# Mutating a minibinder against a TetR-family regulator

The surface covered by this binder was largely helical, with nonpolar side chains set among charged ones. It belonged to a TetR-family transcriptional regulator from Pseudonocardiaceae, and the binder was a 63-residue miniprotein. All structures and binding outcomes described here were computed, not measured.

Target sequence: MAVTSKGQRTRDGLVAAAAKLMHERGMAATALGDVLRASGAGKSQLYQHFDSKDALCAAVLEHQLAVVLRAQPSLADDSCADLGQWRADLLTANERAGFGGCPLGSFAGQVSEIEPLRLLYADLFARWQTAIAGLVARAQQAGQVPADRDPEETALILLGAMQGGTALSHIHRDPRPLISALDAAFRAIGVG

Starting binder: MGQLEYLAKNFSLRTLQAQLRALEREMRQRKRRGDNDSDENEKYEEMRKQLKKAIKKKKKALQ

This is the structural model for those sequences.
């Protein structure tokens, strides 16, 4: 909406800078001053949008879900019924990122001590799982996945494999853990 | 600062709604498992009440 495009661009810049730093250094190690320096924004501009680091962290988590969903266009494409395309989305995104870790999943151990951030994080992962379940359901209609599978439970299996595979591929700077995890998960859910 | 004030100060309406969705999903899962710990159930209900109050406060502030 057209509330203010200048104010929105400033906010988006702050969040993007914070997301980059927090992904690279961790939430605890990223101070608001670091974000100001990286974004070029003034202190008063930051506080116009965020009352605290917790508020900024929440915006970063929401931003990171948007980043991962943009990198997985098969999930939003109602004409896509092929989990193979989703696998390709994942490998392409990870290769472009130099296997630098999941933009959202990498925060798992960092949000558990602040209950409202943990609740937000859980909702973001639930939304991601539901998007994957939508593709699973389309793949079932196309005959790729057995019709007797529950789409949400199937999506949870795929999400787990993708998170574990991405983490190991990041650790080892190697696509093979992600490839192996996804291929094993596809076999487990009956992708034929 | 009280929990209501912390929530309302730090989180947008959309974020508070996301937090409430996640909390209510967890409460449903606890019921399905037969989880009957009354102290834990009270903690969940208190957080639910606080999130609902924060959401109401944010909606008023947007008028």
């Amino acid at each position: 909406m057209a509330v203010t495009s200048k104010g929105q661009r400033t906010r988006d810049g702050l969040v993007a800078a914070a997301a980059k730093l927090m992904h690279e250094r961790g939430m605890a190690a990223t101070a608001l001053g670091d974000v100001l320096r990286a974004s070029g924004a003034g202190k008063s501009q930051l506080y116009q949008h965020f009352d605290s680091k917790d508020a900024l962290c929440a915006a970063v988590l929401e931003h990171q879900l948007a980043v991962v969903l943009r990198a997985q266009p098969s999930l939003a494409d109602d004409s896509c019924a092929d989990l193979g395309q989703w696998r390709a989305d994942l490998l392409t995104a990870n290769e472009r990122a130099g296997f630098g870790g999941c933009p959202l999943g990498s925060f798992a151990g960092q949000v558990s001590e602040i209950e409202p951030l943990r609740l937000l994080y859980a909702d973001l992962f639930a939304r991601w799982q539901t998007a994957i379940a939508g593709l699973v359901a389309r793949a079932q209609q196309a005959g790729q996945v057995p019709a007797d599978r529950d789409p949400e439970e199937t999506a949870l299996i795929l999400l787990g494999a993708m998170q574990g595979g991405t983490a190991l591929s990041h650790i080892h700077r190697d696509p093979r853990p992600l490839i192996s995890a996804l291929d094993a998960a596809f076999r487990a859910i009956g992708v034929g | 600062m009280g929990q209501l004030e912390y929530l309302a100060k730090n989180f947008s309406l959309r974020t508070l709604q996301a937090q409430l969705r996640a909390l209510e999903r967890e409460m449903r899962q606890r019921k399905r498992r037969g989880d009957n710990d009354s102290d834990e159930n009270e903690k969940y209900e208190e957080m639910r009440k606080q999130l609902k109050k924060a959401i109401k406060k944010k909606k008023k502030a947007l008028q």

The target's P116, L119 and L120 formed a hydrophobic patch, flanked by E62, R118, D123 and R127. The binder's second helix lay across this patch, while its first helix reached the target's D51, S52 and D54. Each variant was built from and compared with the best design so far, called the reference.

## L23V

After L23V, the predicted affinity for the target was far lower. The binder's L23, in helix 2, had rested against the target's L119, whereas the valine variant could not be placed reliably. Valine is shorter and less favorable in helices, so it may have filled this site poorly.

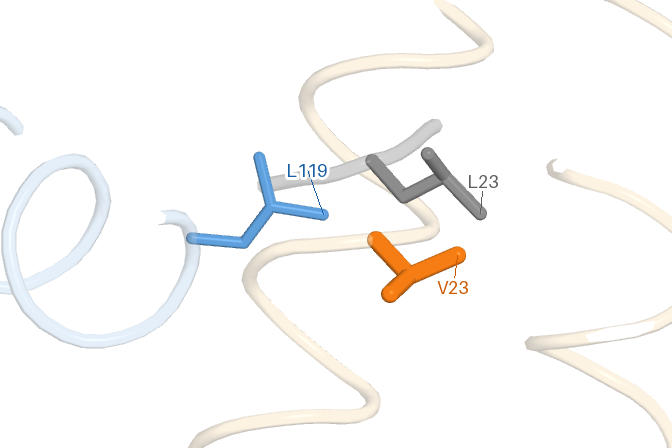
The L23V site beside the target's L119, with the old side chain in gray, the new one in orange and target residues in blue. Each close-up shows one of several predicted models, with close polar atoms joined by dashes; only those that persist from model to model count as bonds in the text.

## E26D

E26D likely disfavored complex formation. The binder's E26, in helix 2, formed a salt bridge with the target's R118, and aspartate kept it. Charge alone therefore seemed insufficient, and glutamate's longer reach or greater helix propensity may have mattered.

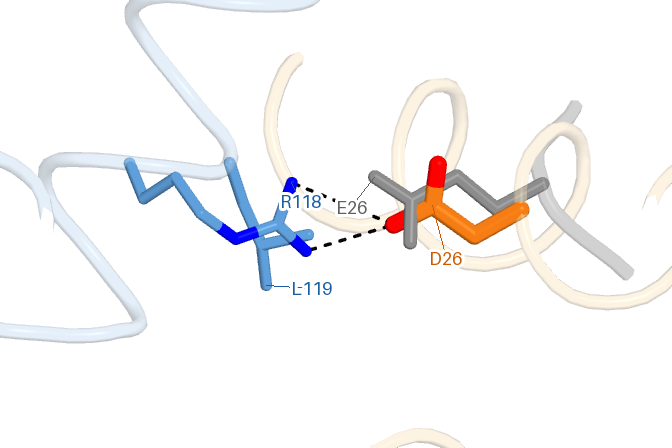
E26D with the target's R118 and L119.

## R21Y

Introducing R21Y into the binder sharply decreased its predicted affinity. In helix 2, R21 had lain against the target's D123 and formed a salt bridge with it, despite the like charge of the target's R127 nearby. The tyrosine variant gave no dependable model of the complex, plausibly because a neutral ring could not replace that ion pair.

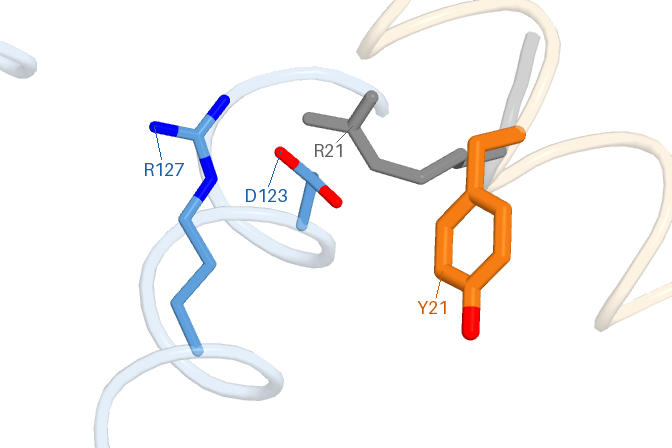
R21Y with the target's D123 and R127.

## N10H

With N10H in place, the target was predicted to be engaged less well than by the reference. The binder's N10, in helix 1, hydrogen-bonded to the target's S52. Histidine kept this bond and packed against D51 and S52, while the binder's F11 and A22 gained contacts with the target's D54 and A122, respectively. These added contacts did not explain the decline.

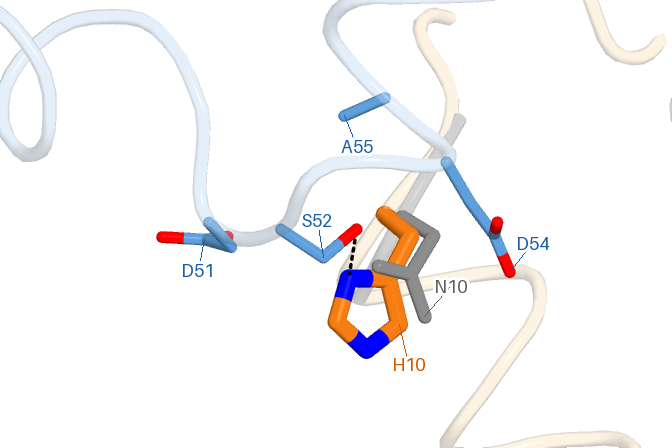
N10H with the target's D51, S52, D54 and A55.

## L23F

After L23F, the computed affinity was much lower. Leucine's contact with the target's L119 gave way to a complex with no well-defined arrangement. Since both valine and phenylalanine fared badly, the site appeared to require leucine's shape as well as its hydrophobicity.

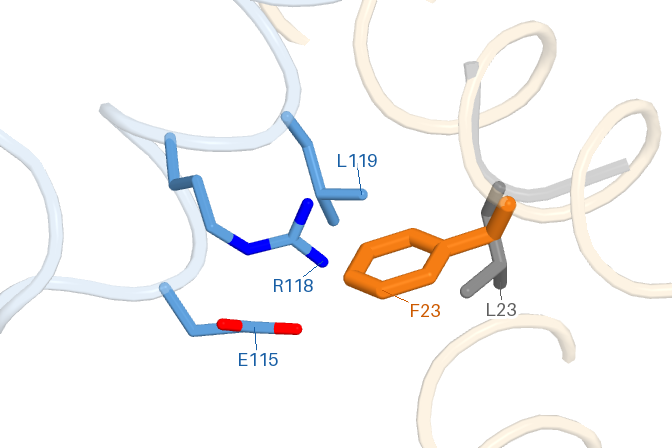
L23F laid onto the reference's pose, with the target's E115, R118 and L119.

## Q19V

Q19V likely left complex formation about unaffected, and it was not retained. The binder's Q19, in helix 2, packed on the target's P116, L119 and L120 and hydrogen-bonded to the backbone of P116. Valine lost the bond but kept the packing. Elsewhere, the binder's F11 met the target's D54, and its M47 met P116 and L119. The hydrogen bond seemed dispensable, although these gains may have offset its loss.

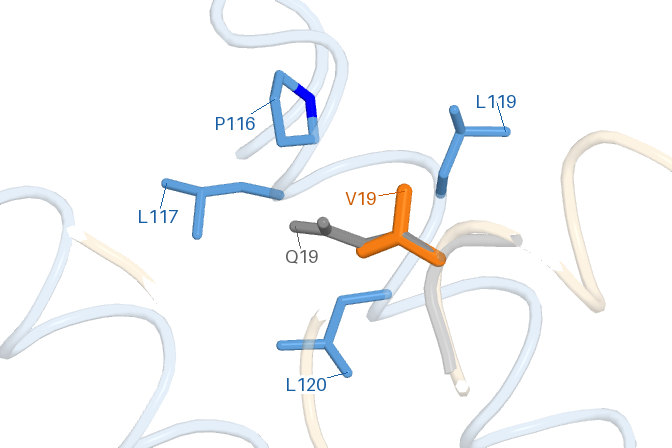
Q19V with the target's P116, L117, L119 and L120.

## E26I

Introducing E26I decreased the modelled affinity. Isoleucine could not form the salt bridge to the target's R118 and only grazed R118 and L119. The binder's Y6 gained packing on the target's D54, but its R21 lost packing on D123. Such marginal nonpolar contact was apparently a poor exchange for an ion pair.

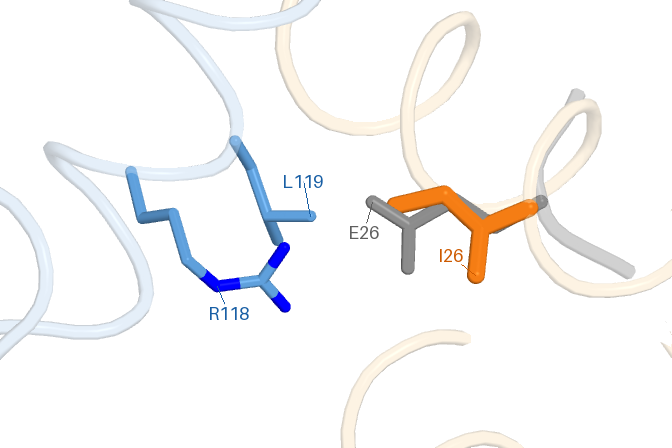
E26I with the target's R118 and L119.

## E26L

With E26L in place, predicted engagement was far poorer than for the reference. The charge that paired with the target's R118 was gone, and no reliable binding arrangement emerged. Leucine favors helices, so helix propensity alone was unlikely to explain glutamate's advantage.

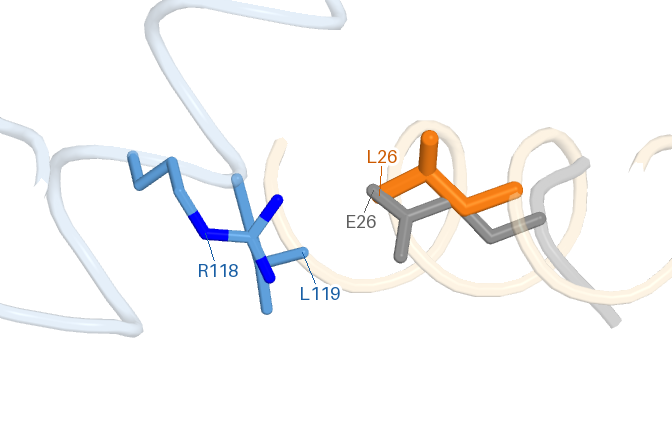
E26L with the target's R118 and L119.

## A22L

After A22L, the predicted affinity was far lower. The binder's A22, in helix 2, had fitted against the target's L119 and D123, but the leucine variant could not be positioned with confidence. Alanine lets helices approach closely, and a larger side chain probably obstructed that approach.

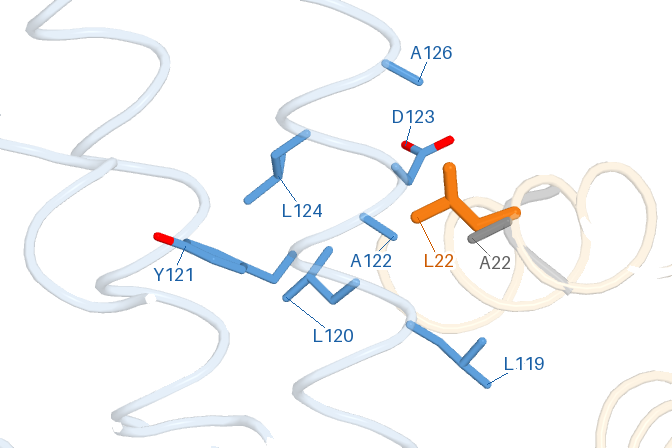
A22L laid onto the reference's pose, with target residues including L119, A122, D123 and A126.

## E26V

E26V likely disfavored complex formation strongly. Valine made no persistent contact with the target, so the salt bridge to R118 went unreplaced, and the binder's R21 again lost its packing on the target's D123. Together, the substitutions at position 26 suggested a need for both negative charge and sufficient length.

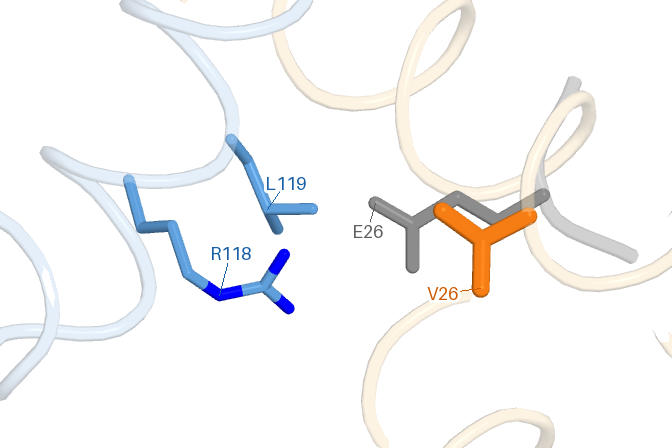
E26V with the target's R118 and L119.

## N10T

Introducing N10T increased the predicted affinity, and this variant became the reference. Threonine gave up asparagine's hydrogen bond to the target's S52 and packed instead against D54 and A55. Histidine had kept that bond and fared worse, so a compact side chain fitting against the target's helix seemed more valuable than a bond to its loop.

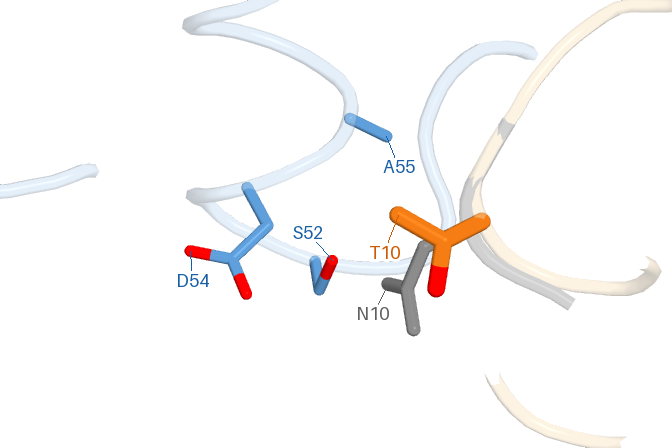
N10T with the target's S52, D54 and A55.

## A18S

With A18S in place, the target was predicted to be engaged about as well as by the reference, which kept its alanine. The binder's A18, in helix 2, sat against the target's D123. Serine preserved that contact and added a hydrogen bond to D123, whose benefit may have been canceled by the cost of removing water from the polar groups.

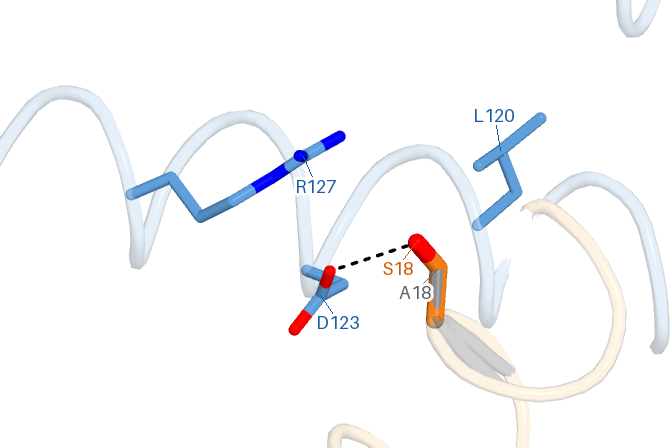
A18S with the target's L120, D123 and R127.

## A18Y

After A18Y, the computed affinity was much lower. Alanine had tucked against the target's D123, whereas tyrosine left the binder's placement uncertain. Given the tolerance for serine, the likely problem was the bulk of the ring.

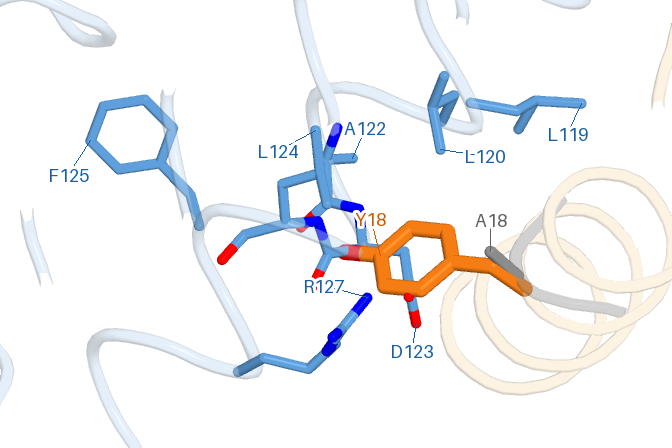
A18Y laid onto the reference's pose, with target residues including L120, D123 and R127.

## T15Q

T15Q likely favored complex formation, and it joined N10T in the new reference. The binder's T15, in helix 2, hydrogen-bonded to the target's E62 and packed on L120. Glutamine retained both interactions and also packed against E62. Its longer side chain may have fitted the gap more fully, and its higher helix propensity may also have helped.

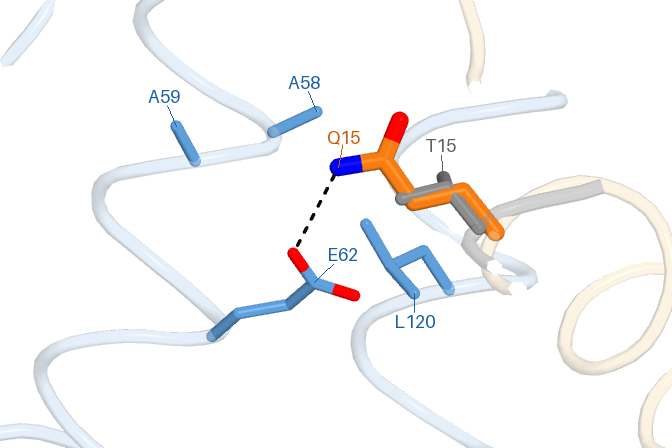
T15Q with the target's A58, A59, E62 and L120.

## Q19M

Introducing Q19M left the predicted affinity essentially unchanged, and glutamine was kept. Methionine packed on the target's P116, L119 and L120 without the hydrogen bond to the P116 backbone, while the binder's Q15 lost contact with L120. As with valine, covering the hydrophobic patch appeared to be the main role of position 19.

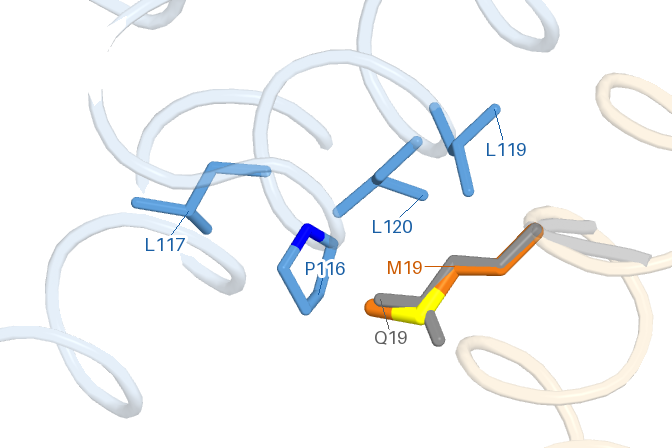
Q19M with the target's P116, L117, L119 and L120.

## R32A

With R32A in place, modelled engagement roughly matched that of the reference, and the mutation was not carried forward. Neither arginine nor alanine at this position in the binder's helix 2 made lasting contact with the target, consistent with a site outside the interface.

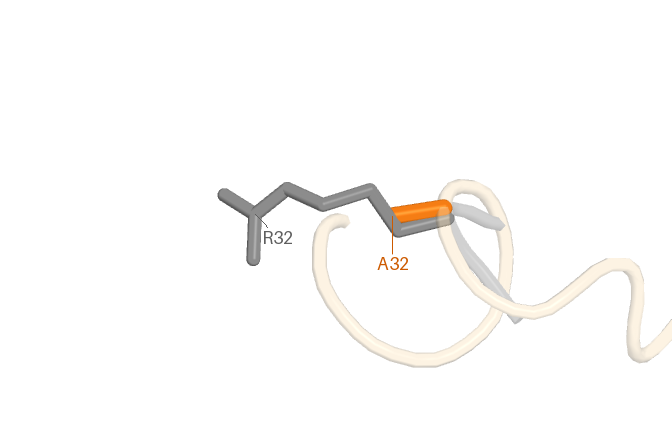
R32A, with no target residue close enough to be drawn.

## The final design

The best design combined N10T and T15Q. It was predicted to bind far better than the starting binder, and its interface was modelled with confidence.

Final binder: MGQLEYLAKTFSLRQLQAQLRALEREMRQRKRRGDNDSDENEKYEEMRKQLKKAIKKKKKALQ

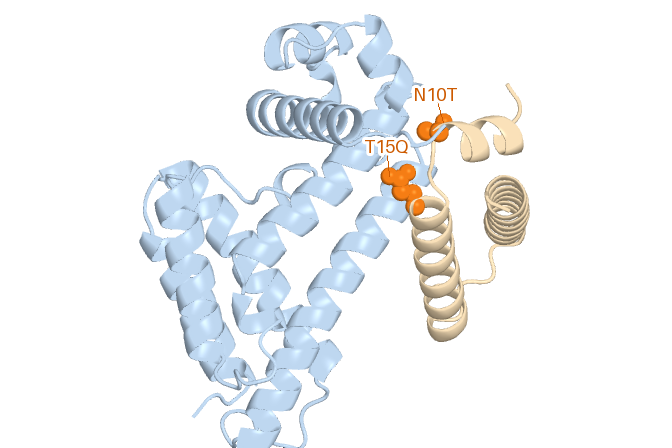
The whole final complex, with the target in pale blue, the binder in pale orange and the side chains changed by N10T and T15Q as orange spheres.

## What the target favored in a binder

The predictions favored close packing on the target's hydrophobic patch. Binder position 23 did best with leucine against L119, while position 19 accepted glutamine, valine or methionine over P116, L119 and L120. The binder's L7 and F11 also covered P116, though neither was varied. Small side chains were preferred facing the target's D123: alanine or serine at position 18 and alanine at 22.

Around this core, the predictions favored arginine at binder position 21 to pair with the target's D123, and glutamate at 26 to pair with R118. The predicted gains came from threonine at 10, against the target's D54 and A55, and glutamine at 15, against E62 and L120.

They argued against bulky residues at binder positions 18 and 22, valine or phenylalanine at 23, histidine at 10, tyrosine at 21, and a shorter or nonpolar side chain at 26. Extra contacts or hydrogen bonds did not by themselves ensure better predicted binding.